This site on a bacterial ABC transporter poses a problem of mixed chemistry. Acidic side chains lie among hydrophobic ones on a largely helical surface, with histidines, a tryptophan and a lysine nearby. A binder has to cover the nonpolar patches without stripping water from charged groups that it cannot pair.

The target sequence is: MQYQLVLQVPADSLEGFDALLEFEDRLISELAGAGDVDGHDFGSGEINFFIITANPNLAFERCVDLLSHVGLLHHVVAAYRSLNSDEYSVVWPKTFHGEFNVA

The starting binder, a nanobody, is: QVQLQESGGGLVQAGGSLRLSCAASGRISRFTLMGWYRQAPGKERELVATIFSSGSTQYADSVRGRFTIARDNAKNTVYLQMNSLNPEDTAVYYCNAVGFDPELNDIGEYWGQGTQVTVSS

Here is the predicted structure of the unmutated complex.
């Protein structure tokens, strides 16, 4: 079963196009085959990074070092859906409340 | 299931040193990262130091050069050596760890109860 994992961060957390591309390159490296980065998108006040993976919880774990190093671990929302569904399940933060949306 | 226990806090005069320890127990034997946060009265909790499974470290600017974080993987313990303490370091210090639990197929974040550090002038 393949899933789409979304890493959603505040739009101002990666300053400039170069910082965004560098972060995306680092995601590819950290995932090391546990998922494929499928690109990014801009929402209303956030940036979404899309990852195709068979195990979204493990894929997110592979991203924890990078997210912590750049100061985003406590600002990111991570959620996934099966590719056949539009309903998301939130992986992180463990205290998340409300509805997860990709704008 | 996973418990973090801090020790080593206390009262110390300015210029002194303290060493904090945090032992992790439970079924997670290797954490992706471990670290220390602190919270002073009337302030928000802030990052002090992080050590990653790779061994690399990250420090808040206010403690760089004075504090050293280290981990002992065999004991699943993280340490914070705090030198040249000043009154602005007075806070409750919290151990933090992030790790994947393969039995639950889930990532977790864990916090200790905190240990008080008080630096007198």
């Amino acid at each position: 079963m393949q899933y789409q994992l979304v890493l959603q961060v505040p739009a101002d957390s990666l300053e400039g196009f170069d910082a965004l591309l560098e972060f995306e390159d680092r995601l590819i490296s950290e995932l090391a085959g546990a998922g494929d980065v499928d690109g990014h998108d801009f929402g209303s006040g956030e940036i979404n990074f899309f990852i195709i993976t068979a195990n979204p919880n493990l894929a997110f774990e592979r991203c924890v070092d990078l997210l912590s190093h750049v100061g985003l671990l406590h600002h990111v929302v991570a959620a996934y859906r099966s590719l056949n569904s539009d309903e998301y399940s939130v992986v992180w933060p463990k205290t998340f409340h409300g509805e997860f949306n990709v704008a | 299931q996973v418990q973090l226990q801090e020790s080593g806090g206390g009262l110390v005069q300015a210029g002194g040193s303290l060493r904090l320890s945090c032992a992790a127990s439970g079924r997670i034997s290797r954490f992706t990262l471990m670290g220390w946060y602190r919270q002073a009265p009337g302030k928000e909790r802030e990052l002090v130091a992080t050590i990653f499974s790779s061994g690399s470290t990250q420090y808040a600017d206010s403690v760089r050069g004075r504090f050293t974080i280290a981990r002992d993987n065999a004991k699943n313990t993280v340490y914070l050596q705090m030198n040249s303490l000043n009154p602005e370091d007075t806070a409750v210090y919290y151990c933090n760890a992030v790790g994947f639990d393969p039995e639950l197929n889930d990532i977790g974040e864990y916090w200790g109860q905190g240990t008080q550090v008080t630096v007198s002038s």

Numbering runs sequentially along each chain, not by an antibody scheme, and every replacement is in the binder. All structures and outcomes here are computed, so each statement about binding is a prediction rather than a measurement. Each variant is made from, and compared with, the best design so far, called the working design.

## Gln58→Leu

Gln58, in CDR2, lies against the target's His69 and hydrogen-bonds to its backbone. In the Gln58→Leu variant, predicted recognition of the target improves over the starting design. Leucine gives up the hydrogen bond but stays against His69, and the binder's framework Tyr37 gains contact with the target's His74. Nonpolar contact may matter more here than the bond did. The replacement is kept.

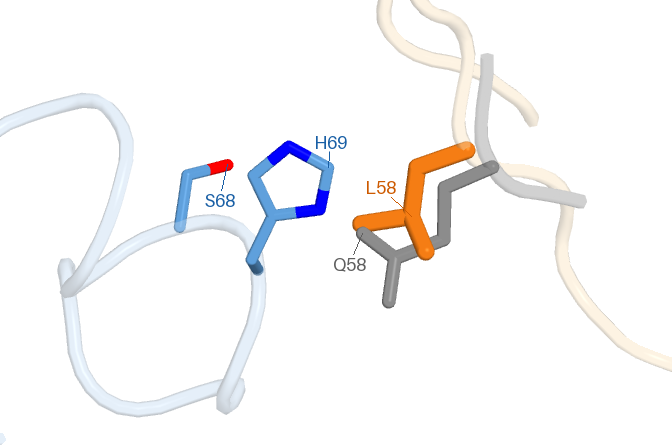
Gln58→Leu beside the target's Ser68 and His69, with the old side chain gray, the new one orange and target residues blue. Throughout, dashed lines are the polar contacts of just the one model drawn; some don't hold up in repeat predictions, and the text doesn't count them.

## Asn105→Tyr

Asn105, in CDR3, hydrogen-bonds to the target's Asn55 and makes a backbone hydrogen bond with its Asn57. Introduced into the working design, Asn105→Tyr produces a large loss in predicted binding. The model no longer places the binder reliably. A bulky ring probably cannot fit where the small amide did, and Asn105 stays.

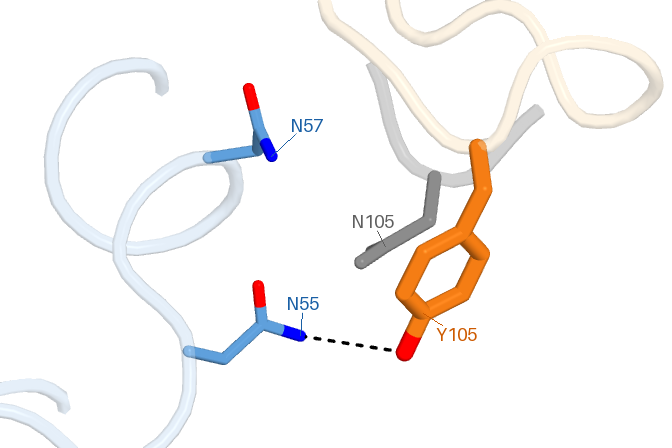
Asn105→Tyr with the target's Asn55 and Asn57.

## Phe100→Tyr

Phe100, in CDR3, rests on the target's Asn57, Leu58 and Glu61. Applied to this binder, Phe100→Tyr is predicted to be beneficial. Tyrosine touches the same residues, so the contacts do not explain the gain, though a hydroxyl may suit these partly polar surroundings. Tyr100 joins the working design.

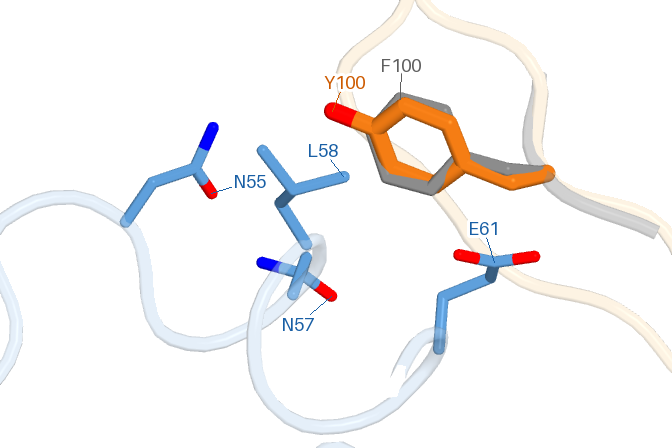
Phe100→Tyr with the target's Asn55, Asn57, Leu58 and Glu61.

## Phe52→Lys

Phe52, in CDR2, spans the target's Asp65, Ser68 and His69. With Phe52→Lys, predicted recognition is far poorer than in the working design. Lysine forms a salt bridge with Asp65 but leaves the other two, and the binder's Thr32 loses contact with the target's Val64. The charge pair apparently cannot make up for losing the ring, and the variant is dropped.

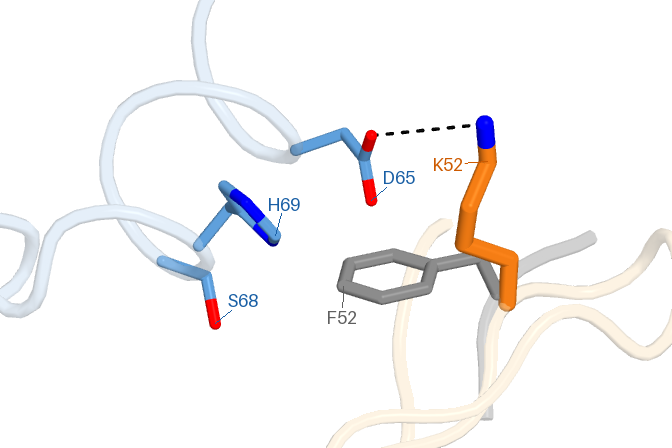
Phe52→Lys with the target's Asp65, Ser68 and His69.

## Leu33→Asp, Phe52→Ile and Tyr100→Gln

Leu33, in CDR1, touches the target's Val64, while Phe52 and Tyr100 cover the helical surface from Asn57 to His69. Together, Leu33→Asp, Phe52→Ile and Tyr100→Gln produce a large loss in computed binding, and are discarded. No dependable binding mode emerges. Removing two rings and putting a carboxylate beside a valine could each be costly, but their effects cannot be separated.

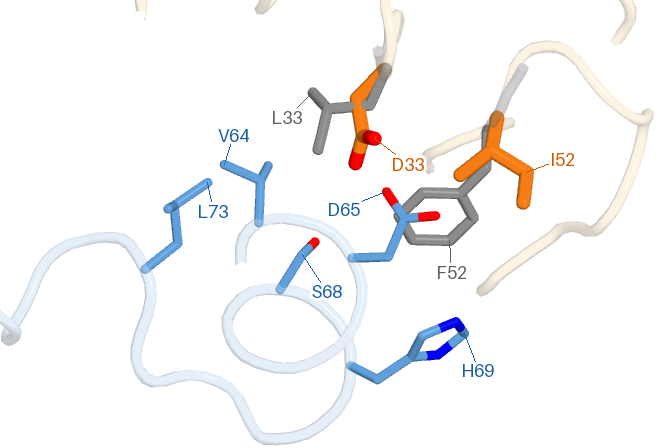
Leu33→Asp and Phe52→Ile, laid onto the earlier design's pose, with the target's Val64, Asp65, Ser68, His69 and Leu73.

## Leu33→Met, Phe52→Ile and Asp106→Glu

Leu33 and Phe52 meet the target around Val64 and Asp65, and CDR3's Asp106 forms a salt bridge with the target's Lys94. The combination of Leu33→Met, Phe52→Ile and Asp106→Glu is predicted to be strongly detrimental, and none is kept. The binder's placement is again uncertain. Ile52 is shared with the previous variant, which makes it a suspect, but it is never tested alone.

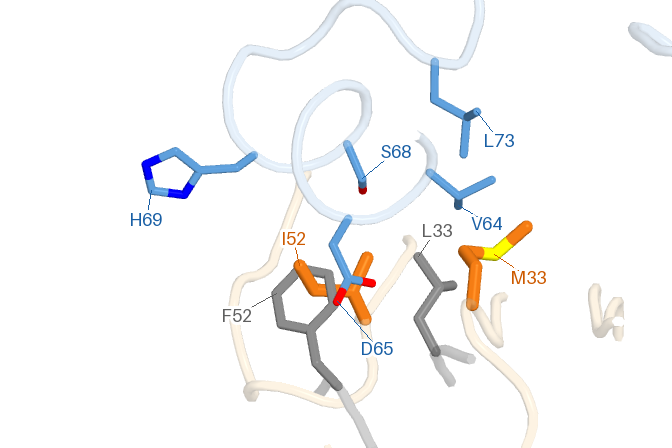
Phe52→Ile and Leu33→Met with the target's Val64, Asp65, Ser68, His69 and Leu73.

## Asp106→Tyr

Here Asp106, the partner of the target's Lys94, changes by itself. In the Asp106→Tyr variant, predicted recognition is far poorer, and the model cannot settle on a complex. Tyrosine removes the negative charge and adds bulk, either of which could unseat this part of CDR3. Asp106 remains.

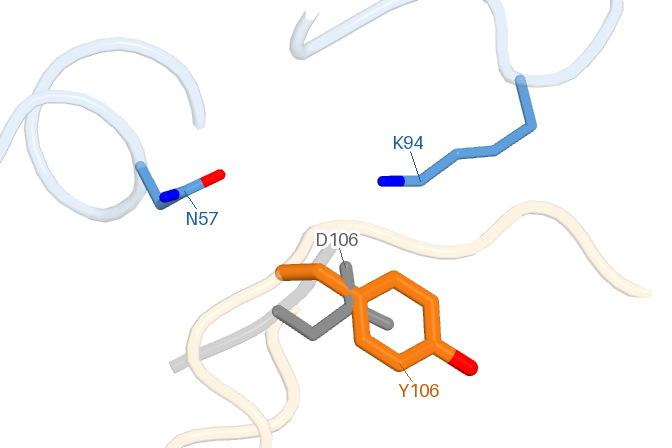
Asp106→Tyr with the target's Asn57 and Lys94.

## Gly108→Ser

Gly108, in CDR3, only grazes the target's Trp92 and Lys94. Introduced into the working design, Gly108→Ser produces a gain in predicted binding. Serine makes fuller contact with Lys94, perhaps filling a small gap, and may also restrain a loop that glycine leaves flexible. It is carried forward.

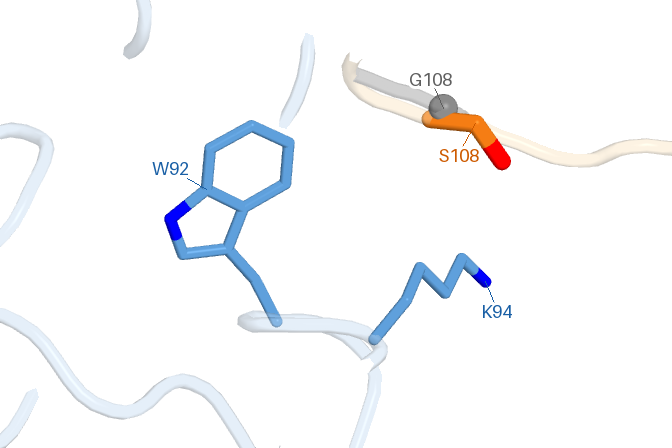
Gly108→Ser with the target's Trp92 and Lys94.

## Phe52→His

Phe52 still covers the target's Asp65, Ser68 and His69. Applied to this binder, Phe52→His is predicted to be roughly neutral. The smaller ring touches only Asp65, but the binder's Ser56 gains a hydrogen bond to that aspartate, and its Thr57 a backbone hydrogen bond to His69. These bonds plausibly offset the lost coverage. The working design is unchanged.

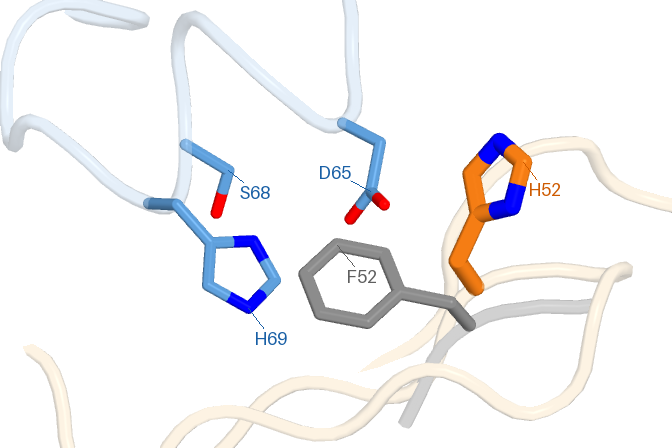
Phe52→His with the target's Asp65, Ser68 and His69.

## Val98→Ile

Val98, in CDR3, sits against the target's Val64 and Trp92. With Val98→Ile, modelled recognition is poorer than in the working design. Isoleucine keeps both contacts and also reaches the target's Leu73, so more contact is not necessarily better contact. The extra carbon may crowd an already snug space, and valine stays.

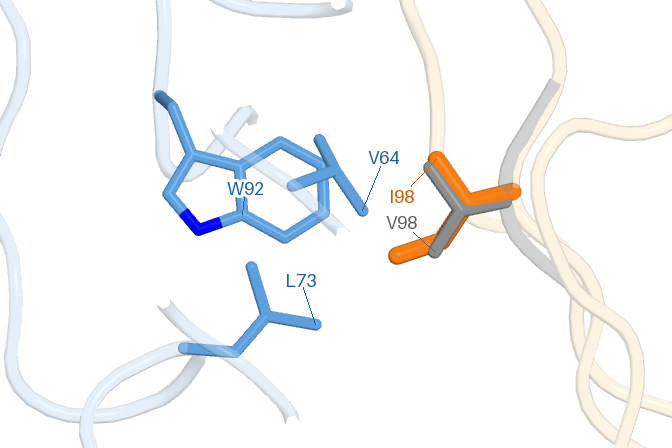
Val98→Ile with the target's Val64, Leu73 and Trp92.

## Ser53→Arg

Ser53, in CDR2, has no consistent contact with the target. Ser53→Arg produces essentially no net change in predicted binding. Arginine forms a salt bridge with the target's Glu61, but the cost of desolvating the charges and ordering a long side chain may cancel the benefit. The variant is set aside.

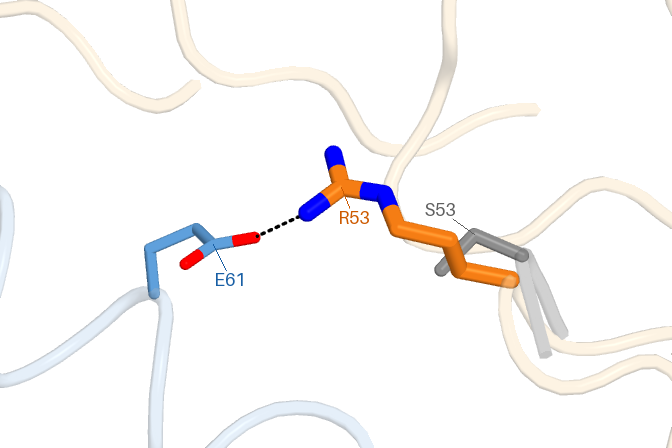
Ser53→Arg with the target's Glu61.

## Arg30→Tyr, Thr57→Ile and Val98→Ile

The binder's Arg30, in CDR1, and Thr57, in CDR2, make no lasting contact, while Val98 meets the target's Val64 and Trp92. Together, Arg30→Tyr, Thr57→Ile and Val98→Ile are predicted to be strongly detrimental. Tyr30 just brushes the target's Glu61, and Ile57 its His69. Ile98 touches Leu73 and Trp92 but leaves Val64, and the binder's Tyr37 loses a hydrogen bond to the target's His74. Ile98, unfavorable alone, probably contributes, though it need not explain the whole drop. The set is discarded.

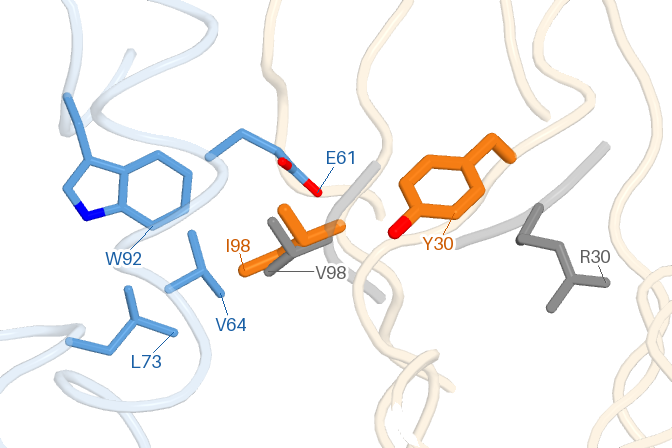
Val98→Ile and Arg30→Tyr with the target's Glu61, Val64, Leu73 and Trp92.

## Phe52→His, Ser53→Arg and Thr57→Ile

Of these CDR2 residues, only Phe52 steadily touches the target, at Asp65, Ser68 and His69. In the variant combining Phe52→His, Ser53→Arg and Thr57→Ile, predicted recognition improves. His52 rests on Asp65, the binder's Ser56 hydrogen-bonds to it, Arg53 pairs with the target's Glu61, and Ile57 lightly meets His69. The Tyr37 hydrogen bond to His74 is lost. Since the first two replacements were neutral singly, the gain may come from Ile57 or from the combination. All three enter the working design.

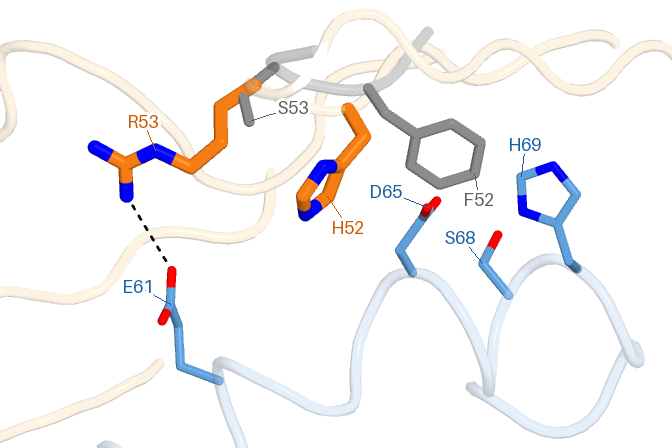
Phe52→His and Ser53→Arg with the target's Glu61, Asp65, Ser68 and His69.

## Ser29→Thr, His52→Phe and Ser108→Gly

Ser29, in CDR1, has no regular partner, His52 touches the target's Asp65, and Ser108 its Lys94. Introduced together, Ser29→Thr, His52→Phe and Ser108→Gly produce a loss in predicted binding. Thr29 stays out of contact and Gly108 only skims Trp92 and Lys94. Phe52 regains Ser68 and His69, but the binder's Ser56 loses its bond to Asp65 and the binder's Leu58 leaves His69. Either reversion could be responsible, and the variant is dropped.

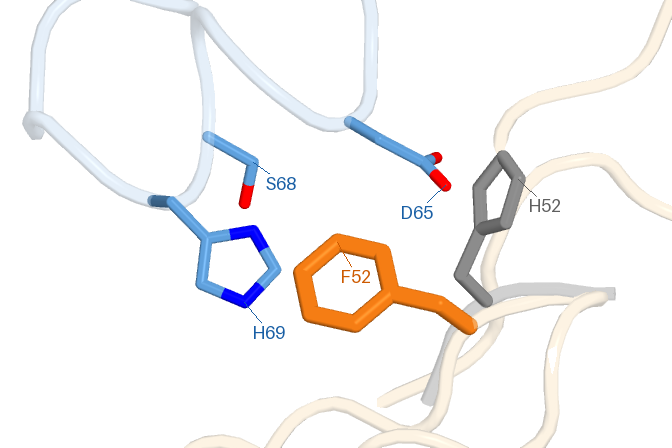
His52→Phe with the target's Asp65, Ser68 and His69.

## Tyr100→Phe, Pro102→Val and Ser108→Gly

Tyr100 lies on the target's Asn57, Leu58 and Glu61, and Ser108 on its Lys94, while CDR3's Pro102 makes no stable contact. As a set, Tyr100→Phe, Pro102→Val and Ser108→Gly are predicted to be about neutral. Phe100 keeps tyrosine's contacts, Val102 gains none, and Gly108 loosens the contact with Lys94. Two earlier gains are reversed without net cost, so Val102 may compensate through loop shape. The working design stands.

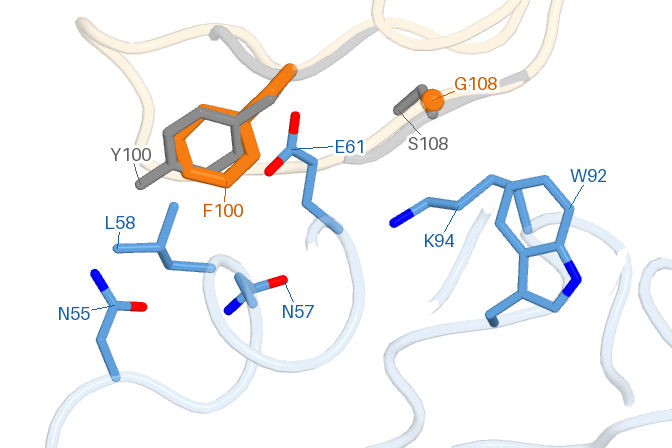
Tyr100→Phe and Ser108→Gly with the target's Asn55, Asn57, Leu58, Glu61, Trp92 and Lys94.

## Tyr100→Phe

Now Tyr100, over the target's Asn57, Leu58 and Glu61, changes alone. In the Tyr100→Phe variant, predicted recognition is far poorer. The ring retains only Asn57. Phenylalanine held all three contacts in the starting design and the previous variant, so its seating seems to depend on the surrounding sequence, with tyrosine the more dependable choice. Tyr100 stays.

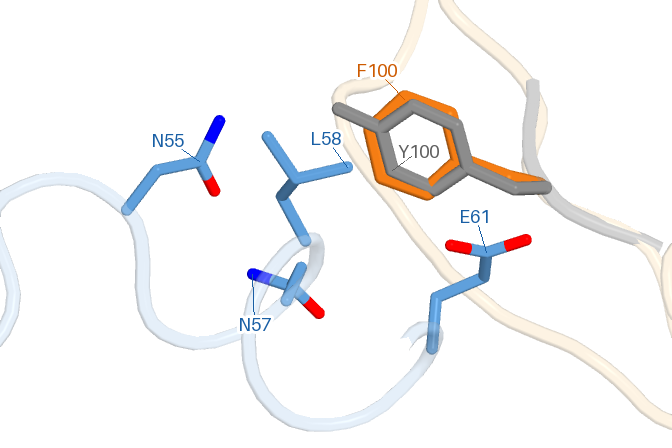
Tyr100→Phe with the target's Asn55, Asn57, Leu58 and Glu61.

## Arg53→Ile, Ile57→Leu and Ile107→Gln

Arg53 pairs with the target's Glu61, and Ile57 grazes its His69. Ile107, in CDR3, lies against the target's Phe60 and Glu61, with a backbone hydrogen bond to Lys94. Together, Arg53→Ile, Ile57→Leu and Ile107→Gln produce a large loss in computed binding, and are not kept.

The binder shifts on the target. Gln107 retains Phe60 and the backbone bond and hydrogen-bonds to Glu61, while Ile53 and Leu57 make only glancing contacts. The binder's Arg30 gains salt bridges to Glu61 and Asp65, but its Thr32 trades Glu61 for Trp92 and its Leu33 leaves Val64. The new polar pairs apparently cannot replace the original fit, though no single replacement can be blamed.

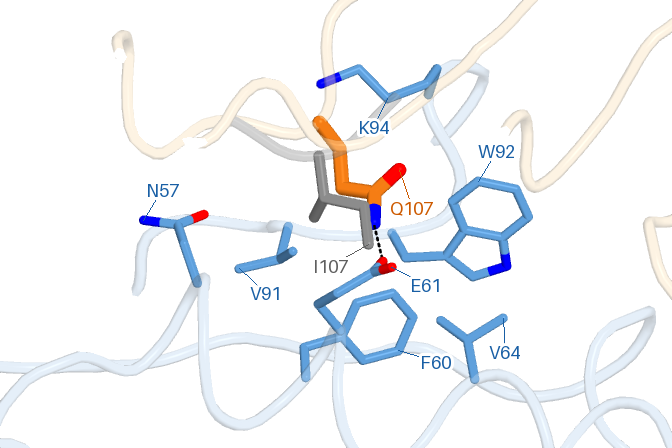
Ile107→Gln with the target's Asn57, Phe60, Glu61, Val64, Val91, Trp92 and Lys94.

## Ile28→Val, Arg30→Tyr and Pro102→Val

Ile28 and Arg30 in CDR1, like Pro102 in CDR3, have no persistent contact with the target. Applied together, Ile28→Val, Arg30→Tyr and Pro102→Val are predicted to be beneficial. Tyr30 settles against the target's Glu61, the binder's Arg53 loses its salt bridge there, and neither valine makes steady contact. The new ring contact or altered loop shapes could account for the gain. All three are kept.

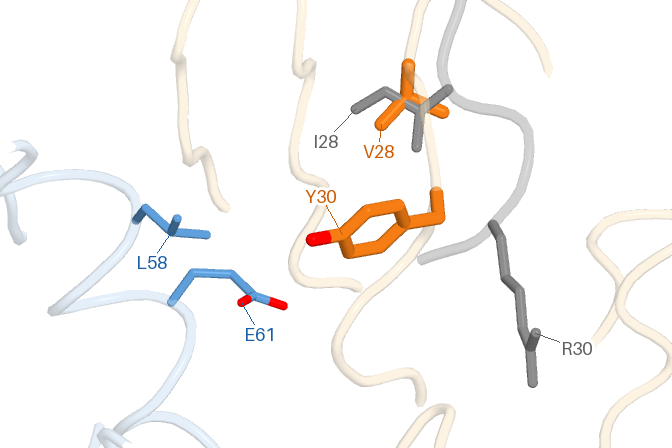
Arg30→Tyr and Ile28→Val with the target's Leu58 and Glu61.

## What the predictions favor

That variant is the best overall, with a confidently modelled interface and far better predicted binding than the start. It carries Ile28→Val, Arg30→Tyr, Phe52→His, Ser53→Arg, Thr57→Ile, Gln58→Leu, Phe100→Tyr, Pro102→Val and Gly108→Ser.

Its sequence is: QVQLQESGGGLVQAGGSLRLSCAASGRVSYFTLMGWYRQAPGKERELVATIHRSGSILYADSVRGRFTIARDNAKNTVYLQMNSLNPEDTAVYYCNAVGYDVELNDISEYWGQGTQVTVSS

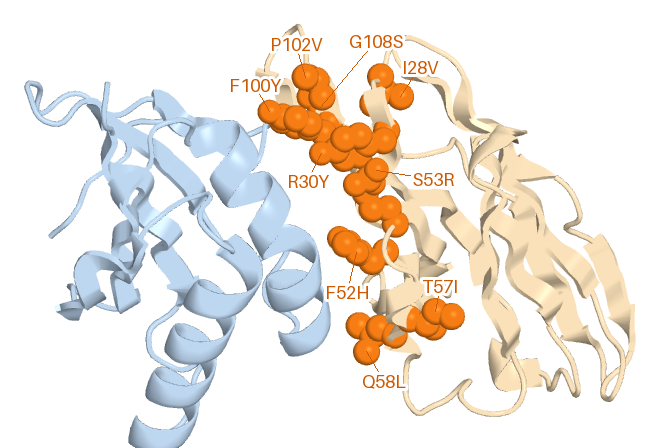
The whole final complex, with the target pale blue, the binder pale orange and side chains that differ from the start as orange spheres.

The predictions favor a binder whose CDR3 fits closely. That means tyrosine at 100 over the target's Asn57, Leu58 and Glu61, a small amide at 105 beside its Asn55, and aspartate at 106 and serine at 108 against its Lys94. Valine is preferred to isoleucine at 98, against the target's Val64 and Trp92. The binder's Leu33 and Ile107 supply nonpolar contact with Val64 and Phe60, although neither is varied alone. Its Glu109 hydrogen-bonds to the target's His74, which the framework residues Tyr37 and Trp111 also touch.

Around the target's Glu61 and Asp65, the models favor rings and neutral hydrogen-bond donors: Tyr30 and Thr32 at the glutamate, His52 and Ser56 at the aspartate. Leucine at binder position 58 suits the target's His69.

The predictions argue against tyrosine at 105 or 106, extra bulk at 98, and trading the ring at 52 for lysine. Above all, they give little reason to answer this acidic surface simply with positive charge, since no added salt bridge improves predicted binding by itself.